Designing a minibinder for a YceI-like protein

A phenylalanine flanked by leucines sits on a loop of the target, a lipid/polyisoprenoid-binding YceI-like domain-containing protein from Amycolatopsis. Nearby lie a short polar helix and a loop bearing methionine. Every structure and outcome here is computed, and none comes from an experiment.

Target: MTTVELPAPGTYRIDPASSVVGLAGRHLFGLAPVRGRFSIRAGTIQVADPITDSLAEASIDVASFDTGNSQRDNEVRSPRYLDAGRFPLIEFISGRIAVDNGAWKLTGELTVRETTREVALDIETAARAGDGFTVRARTKVNRTDFGVTTMRGLGGSVFELTLDVTATAAHPG

Starting binder: STDEAIEKYKEKVRRLIENKEKLSEEELLEEFRKAMEEVYLKFKDAGNKEGIDRFISAFYEALRKIFEILE

Modelled complex:
Amino acid sequence: MTTVELPAPGTYRIDPASSVVGLAGRHLFGLAPVRGRFSIRAGTIQVADPITDSLAEASIDVASFDTGNSQRDNEVRSPRYLDAGRFPLIEFISGRIAVDNGAWKLTGELTVRETTREVALDIETAARAGDGFTVRARTKVNRTDFGVTTMRGLGGSVFELTLDVTATAAHPG
Amino acid sequence: STDEAIEKYKEKVRRLIENKEKLSEEELLEEFRKAMEEVYLKFKDAGNKEGIDRFISAFYEALRKIFEILE
């Protein structure tokens, strides 16, 4: 069940400390599941009236990738995979918000390494929280769409991302 | 034991790398995959979560070496 409570129009900043990008996929030549996370470096959400004029931007800190295993995490950050040294940020810039049969979608452009692709985020929940709001969204990303093709059999190509975002109102000084 | 299984895995990978000239890339990767599968399933079937965590570290160390020789 999706529940979306619209926040008040205004500018909001993503709070990195209370936000996370969860990742689920497979590794070990597809034999085992893996879960990990990224931290959000920064982001803004401009909530408009009408809501369809709203915009969101976020930068994800590639070096923050964490599955609880340093050897795996080092490999994912390496030039063979995400190449965090050259491409320290994964970037998202929204294009559209749409509601289709009660399902809320946020479509935008995701840049991983040198490649930008359109992605659609399914908004599961949104709720007001103090002078801000929280959002949970989900999407699936195929790493080969971004040229991350090293050892295609090493693990699955498709990863499910769960974004848990807390945003607070940007108050004038 | 967990230590013994992981050491046997590391030795098997070392032998694969030492004998790489006797194998095509496809054969090397298949032997690497089979070695991983054998050990992972042994730990999984025993419910050995610590063993799995330590094995995953050994696997990615081995994977890095395999990538280095395949260039």

The 71-residue binder faces this site with its second helix (positions 29 to 41) and third (53 to 68). Each design mutates the best binder so far, called the reference, and is compared with it. Mutated residues are always the binder's, and the partners they touch are the target's.

What do R33E, Y40F, Y60F and F67W do together? Arg33 touches Phe29, Tyr40 covers Leu28, Leu31 and Ala32, Tyr60 hydrogen-bonds to His27, and Phe67 meets Arg80, Thr150 and Met151.

Prediction: The design ranks far lower, with no reliable placement on the target. No single mutation can be blamed.

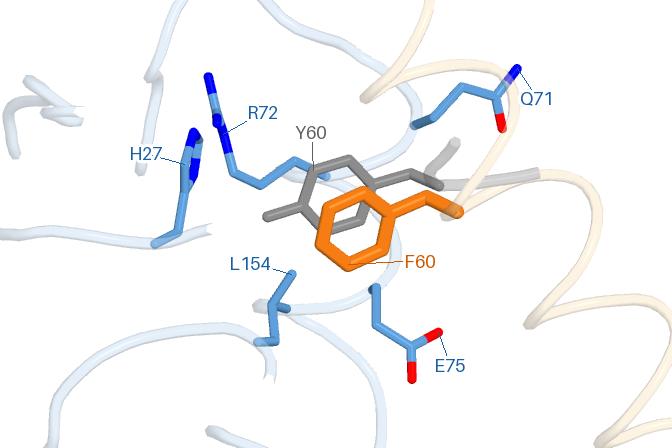
Y60F near target His27, Gln71, Arg72 and Glu75, with the old side chain gray, the new one orange and target residues blue. The close-ups each come from a single predicted structure, whose polar contacts are dashed; some don't hold up in repeat predictions, and the text doesn't count them.

How about L29E, R33K, M36I and S57A? Leu29 touches Met151, Arg33 and Met36 lie against the phenylalanine loop, and Ser57 hydrogen-bonds to Asn69.

Prediction: Binding is expected to diminish sharply, and the modelled arrangement is uncertain. Alanine cannot make serine's hydrogen bond, but that is only one possible cause.

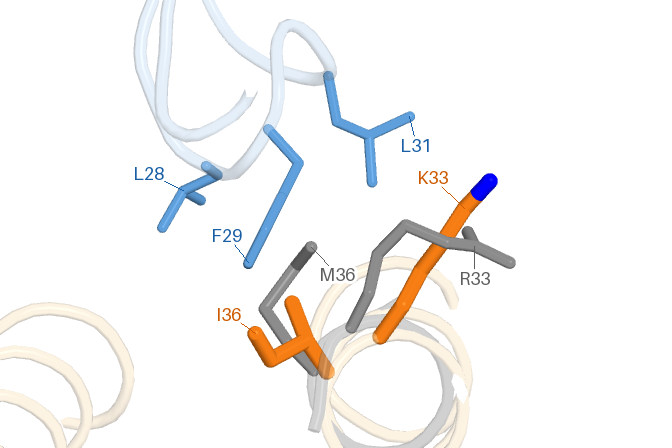
M36I and R33K beside target Leu28, Phe29 and Leu31, with the variant overlaid on the earlier pose.

What does Y60W do alone? Besides bonding to His27, Tyr60 rests on Gln71, Arg72 and Glu75.

Prediction: The ranking hardly moves. Tryptophan gives up His27 and Gln71 but reaches Tyr81, so its broader ring may offset the lost bond.

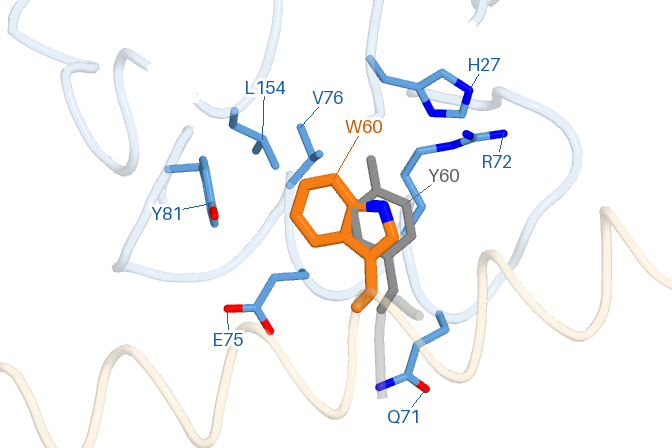
Y60W among target His27, Arg72, Glu75 and Tyr81.

What follows from M36F, E37D, D53E and R64H? Met36 spans Leu28, Phe29 and Leu31, Glu37 touches Leu31, Asp53 has a backbone hydrogen bond with Asn69, and Arg64 bonds to Gln71.

Prediction: This combination ranks much lower. Without a dependable structure, contacts cannot explain why.

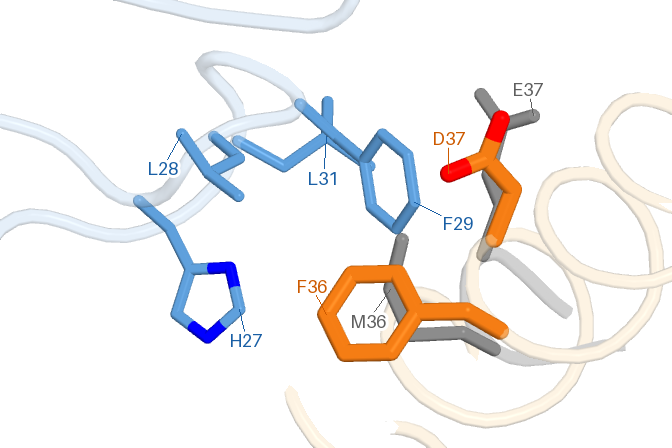
M36F and E37D near target Leu28, Phe29 and Leu31.

What about S57T, on the third helix? Ser57 hydrogen-bonds to Asn69 and touches Gln71.

Prediction: It ranks level with the reference. Threonine retains a hydroxyl and both contacts, though binder Glu61 loses its hydrogen bond to Gln71.

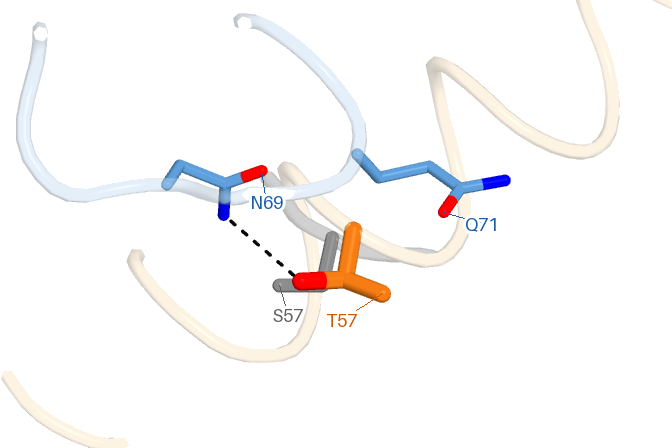
S57T with target Asn69 and Gln71.

How does E61I fare? Glu61 lies against Gln71 and hydrogen-bonds to it.

Prediction: The mutation is predicted to boost binding, and this design becomes the reference. Isoleucine keeps the contact without the bond, suggesting that nonpolar cover suits this spot better than a charge that must shed water.

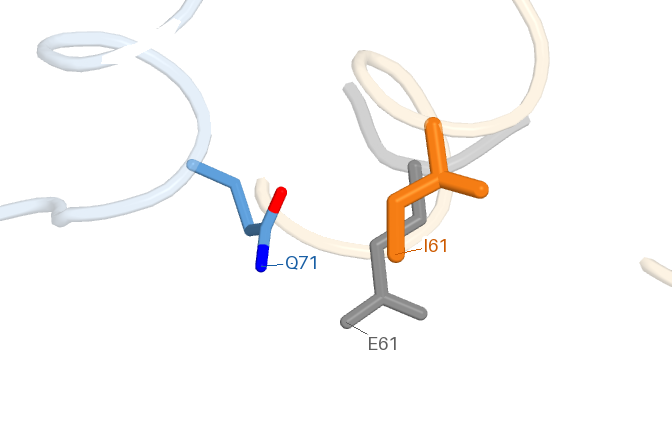
E61I beside target Gln71.

What happens with L29M? In the reference, binder Leu29 only grazes target Phe29.

Prediction: The rank is essentially unchanged. Methionine settles against the ring, but the added contact apparently contributes little.

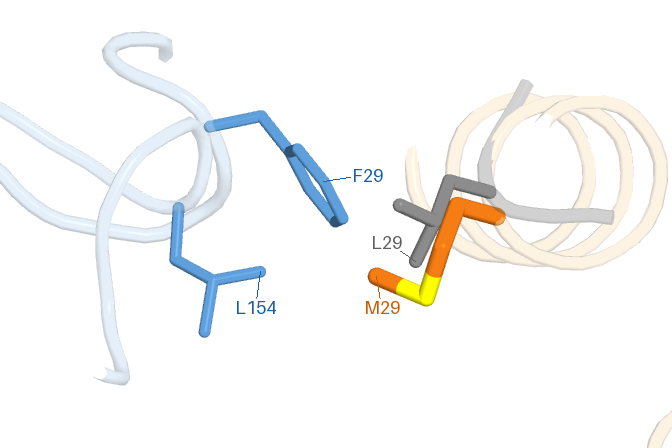
L29M near target Phe29 and Leu154.

And E68Q, near the end of the third helix? Glu68 just brushes Arg80.

Prediction: Expected binding stays about the same. Glutamine is equally peripheral, so the removed charge was probably doing little.

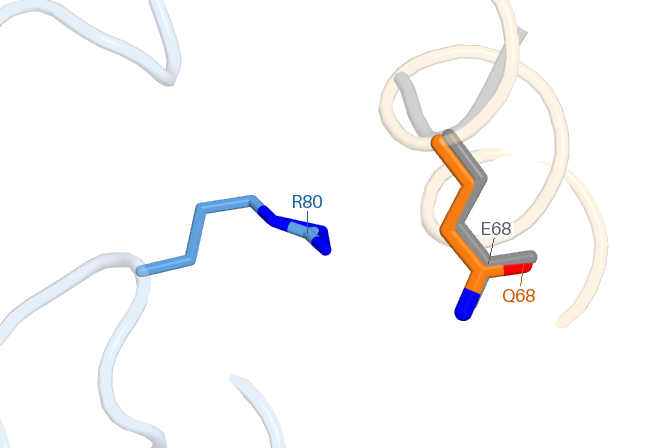
E68Q near target Arg80.

What comes of Y9F, M36T, F67L and E68D? Tyr9, on the first helix, has no lasting target contact. Met36 spans the phenylalanine loop, Phe67 meets Arg80, Thr150 and Met151, and Glu68 skims Arg80.

Prediction: The design ranks higher, and all four mutations enter the reference. Phe9 stays clear of the target, Thr36 touches only Phe29, and Leu67 keeps Arg80 and Thr150. Asp68 forms a salt bridge with Arg80, a plausible source of the gain, though its share is not isolated.

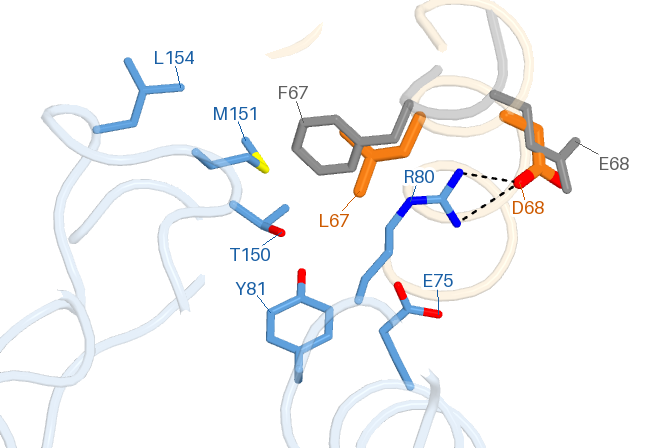
F67L and E68D near target Arg80, Thr150 and Met151.

What does L67D change? Leu67 rests against Arg80 and Thr150.

Prediction: The two designs rank about equally. Aspartate hydrogen-bonds to the Met151 backbone instead, perhaps exchanging packing for a polar contact of similar worth.

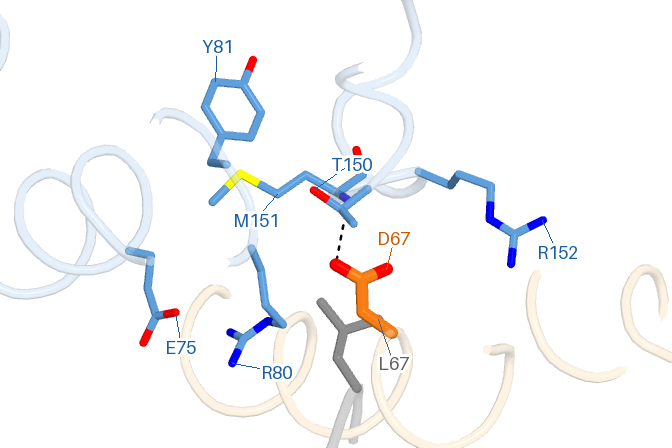
L67D among target Arg80, Thr150 and Met151.

How do Y40V and D68W fare together? Tyr40 covers Leu28, Leu31 and Ala32, while Asp68 pairs with Arg80.

Prediction: They are predicted to diminish binding. The smaller valine reaches only Leu31, and tryptophan scarcely meets Arg80. Lost cover, the lost salt bridge or both could be responsible.

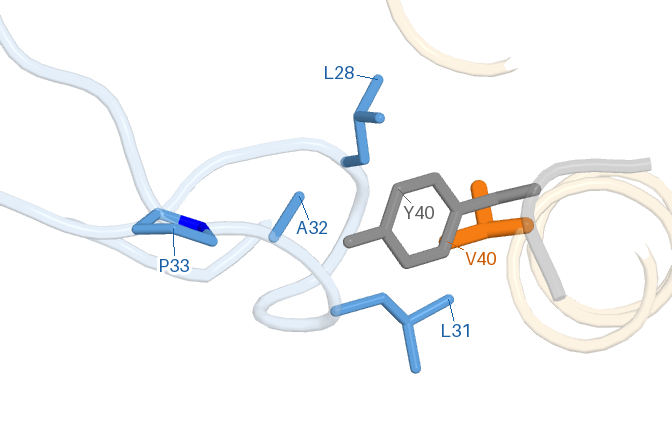
Y40V beside target Leu28, Leu31 and Ala32.

What about S57H? Ser57 still hydrogen-bonds to Asn69 and touches Gln71.

Prediction: This one ranks lower. Histidine keeps Gln71 but loses the bond, and binder Ile56 also parts from Asn69. The ring probably fits poorly where a small hydroxyl side chain sat.

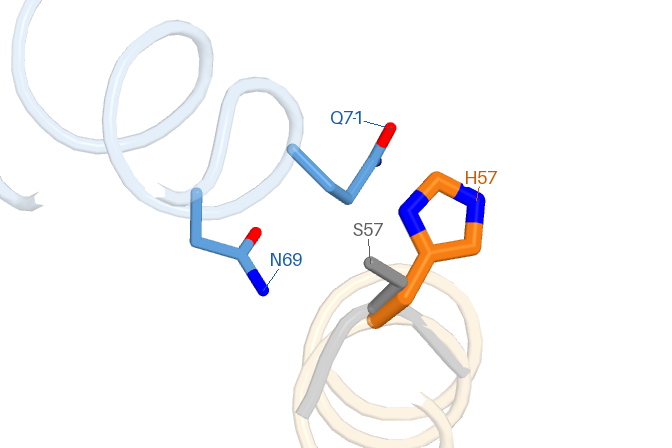
S57H with target Asn69 and Gln71.

What happens when S57T and Y60W are combined? Ser57 bonds to Asn69, and Tyr60 bonds to His27 while lying along the target helix.

Prediction: The pair ranks higher and is carried into the reference. Thr57 keeps the Asn69 bond, and Trp60 nestles against Arg72, Glu75 and Tyr81. Each was neutral in the starting design, so the gain may depend on their pairing or on mutations adopted since.

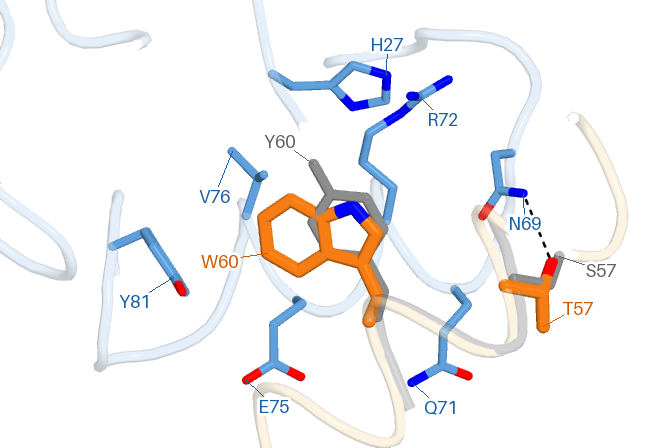
Y60W and S57T near target Asn69, Gln71, Arg72, Glu75 and Tyr81.

What does T36K do, on the second helix? Thr36 sits against Phe29.

Prediction: Modelled binding diminishes steeply. Lysine hydrogen-bonds to the Phe29 backbone, but binder Phe32 and Arg33 lose Phe29, and binder Glu37 loses Leu31. A long, charged side chain seems to unsettle this nonpolar patch.

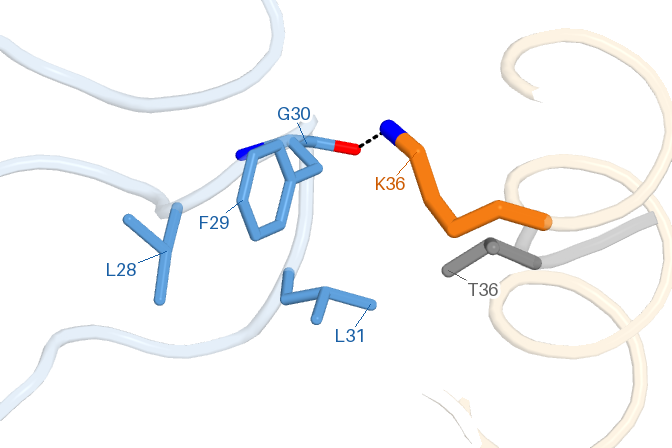
T36K beside target Leu28, Phe29, Gly30 and Leu31.

How about R33W, I56L, W60Y and D68T? Arg33 touches Phe29, Ile56 meets His27 and Asn69, Trp60 lies on Arg72, Glu75 and Tyr81, and Asp68 pairs with Arg80.

Prediction: The design ranks far below the reference. Trp33 keeps Phe29, Leu56 trades Asn69 for Leu28, and Tyr60 regains the His27 bond but loses Glu75 and Tyr81. Thr68 cannot form the salt bridge. These losses may add up.

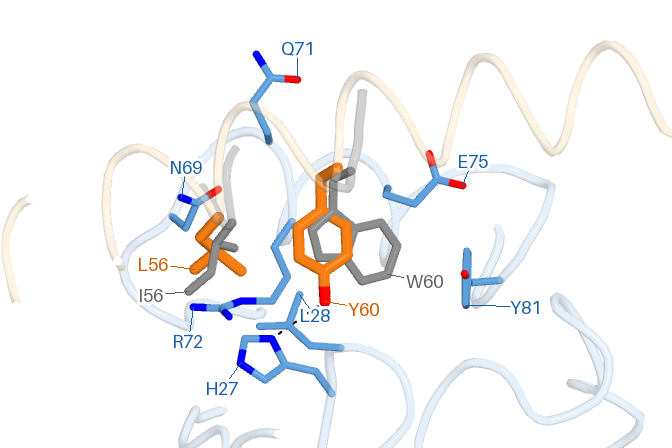
W60Y and I56L near target His27, Leu28, Asn69 and Tyr81.

What follows from E37W, Y40I, L63I and L67N? Glu37 touches Leu31, Tyr40 covers Leu28, Leu31 and Ala32, Leu63 meets Met151, and Leu67 meets Arg80 and Thr150.

Prediction: A large drop in binding is expected. Trp37 and Ile40 now touch Phe29, while binder Phe32 and Phe59 lose it. Ile63 keeps Met151, and Asn67 bonds to Glu75. Rearranged packing around the phenylalanine is a possible cause.

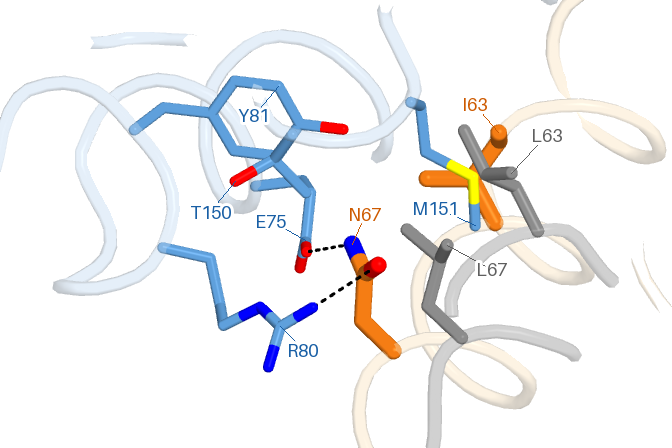
L67N and L63I near target Glu75, Arg80, Thr150 and Met151.

What do T57Y, W60D, L63M and R64H do? Thr57 bonds to Asn69, Trp60 lies on Arg72, Glu75 and Tyr81, Leu63 touches Met151, and Arg64 now forms a salt bridge with Glu75.

Prediction: Together they rank much lower. Tyr57 loses the Asn69 bond, Asp60 bonds to His27 but abandons tryptophan's partners, and His64 touches Glu75 without the salt bridge. Met63 adds His27 and Leu154, apparently too little to compensate.

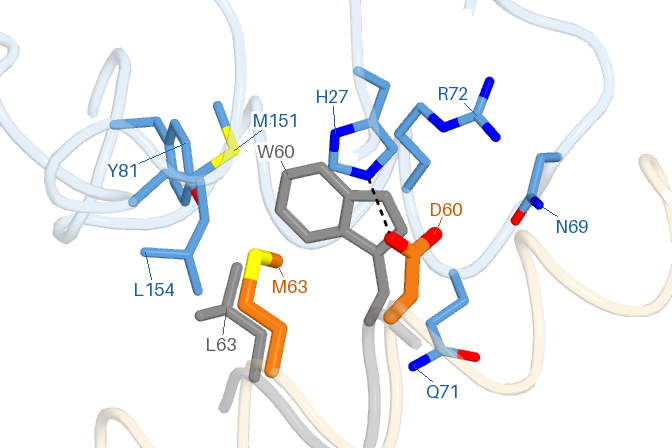
W60D and L63M among target His27, Arg72, Tyr81, Met151 and Leu154.

The best design carries Y9F, M36T, S57T, Y60W, E61I, F67L and E68D. It ranks far higher than the start, and its interface is predicted with confidence.

Final binder: STDEAIEKFKEKVRRLIENKEKLSEEELLEEFRKATEEVYLKFKDAGNKEGIDRFITAFWIALRKILDILE

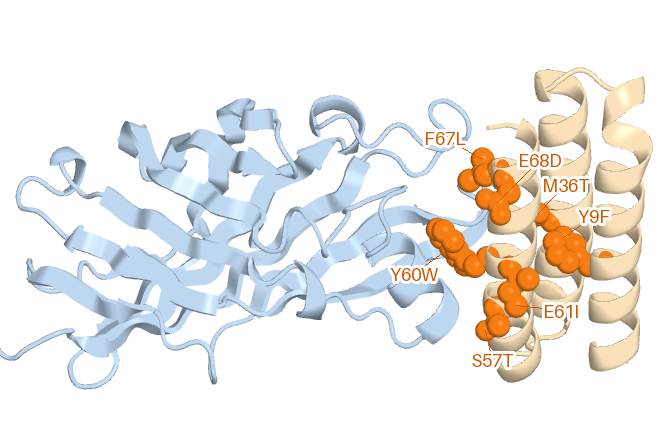
The final complex, with the target pale blue, the binder pale orange and side chains changed from the start as orange spheres.

Around target Leu28, Phe29 and Leu31, the predictions favor close, largely nonpolar cover from binder Phe32, Thr36, Tyr40 and Phe59, helped by Arg33 and Glu37. Along the target helix, they favor a small hydroxyl side chain at binder position 57 for Asn69, tryptophan at 60 (alongside Thr57) for Arg72, Glu75 and Tyr81, and isoleucine at 61 for Gln71. Binder Ile56 adds contact with His27 and Asn69, and Leu63 with Met151.

The favored design also pairs binder Arg64 with target Glu75 and binder Asp68 with target Arg80, though neither bridge is tested alone. Binder positions 29 and 67 tolerate some change. The clearest things to avoid are lysine at 36 and histidine at 57. Shrinking Tyr40 or Trp60 also looks risky, although that evidence comes only from combined mutations.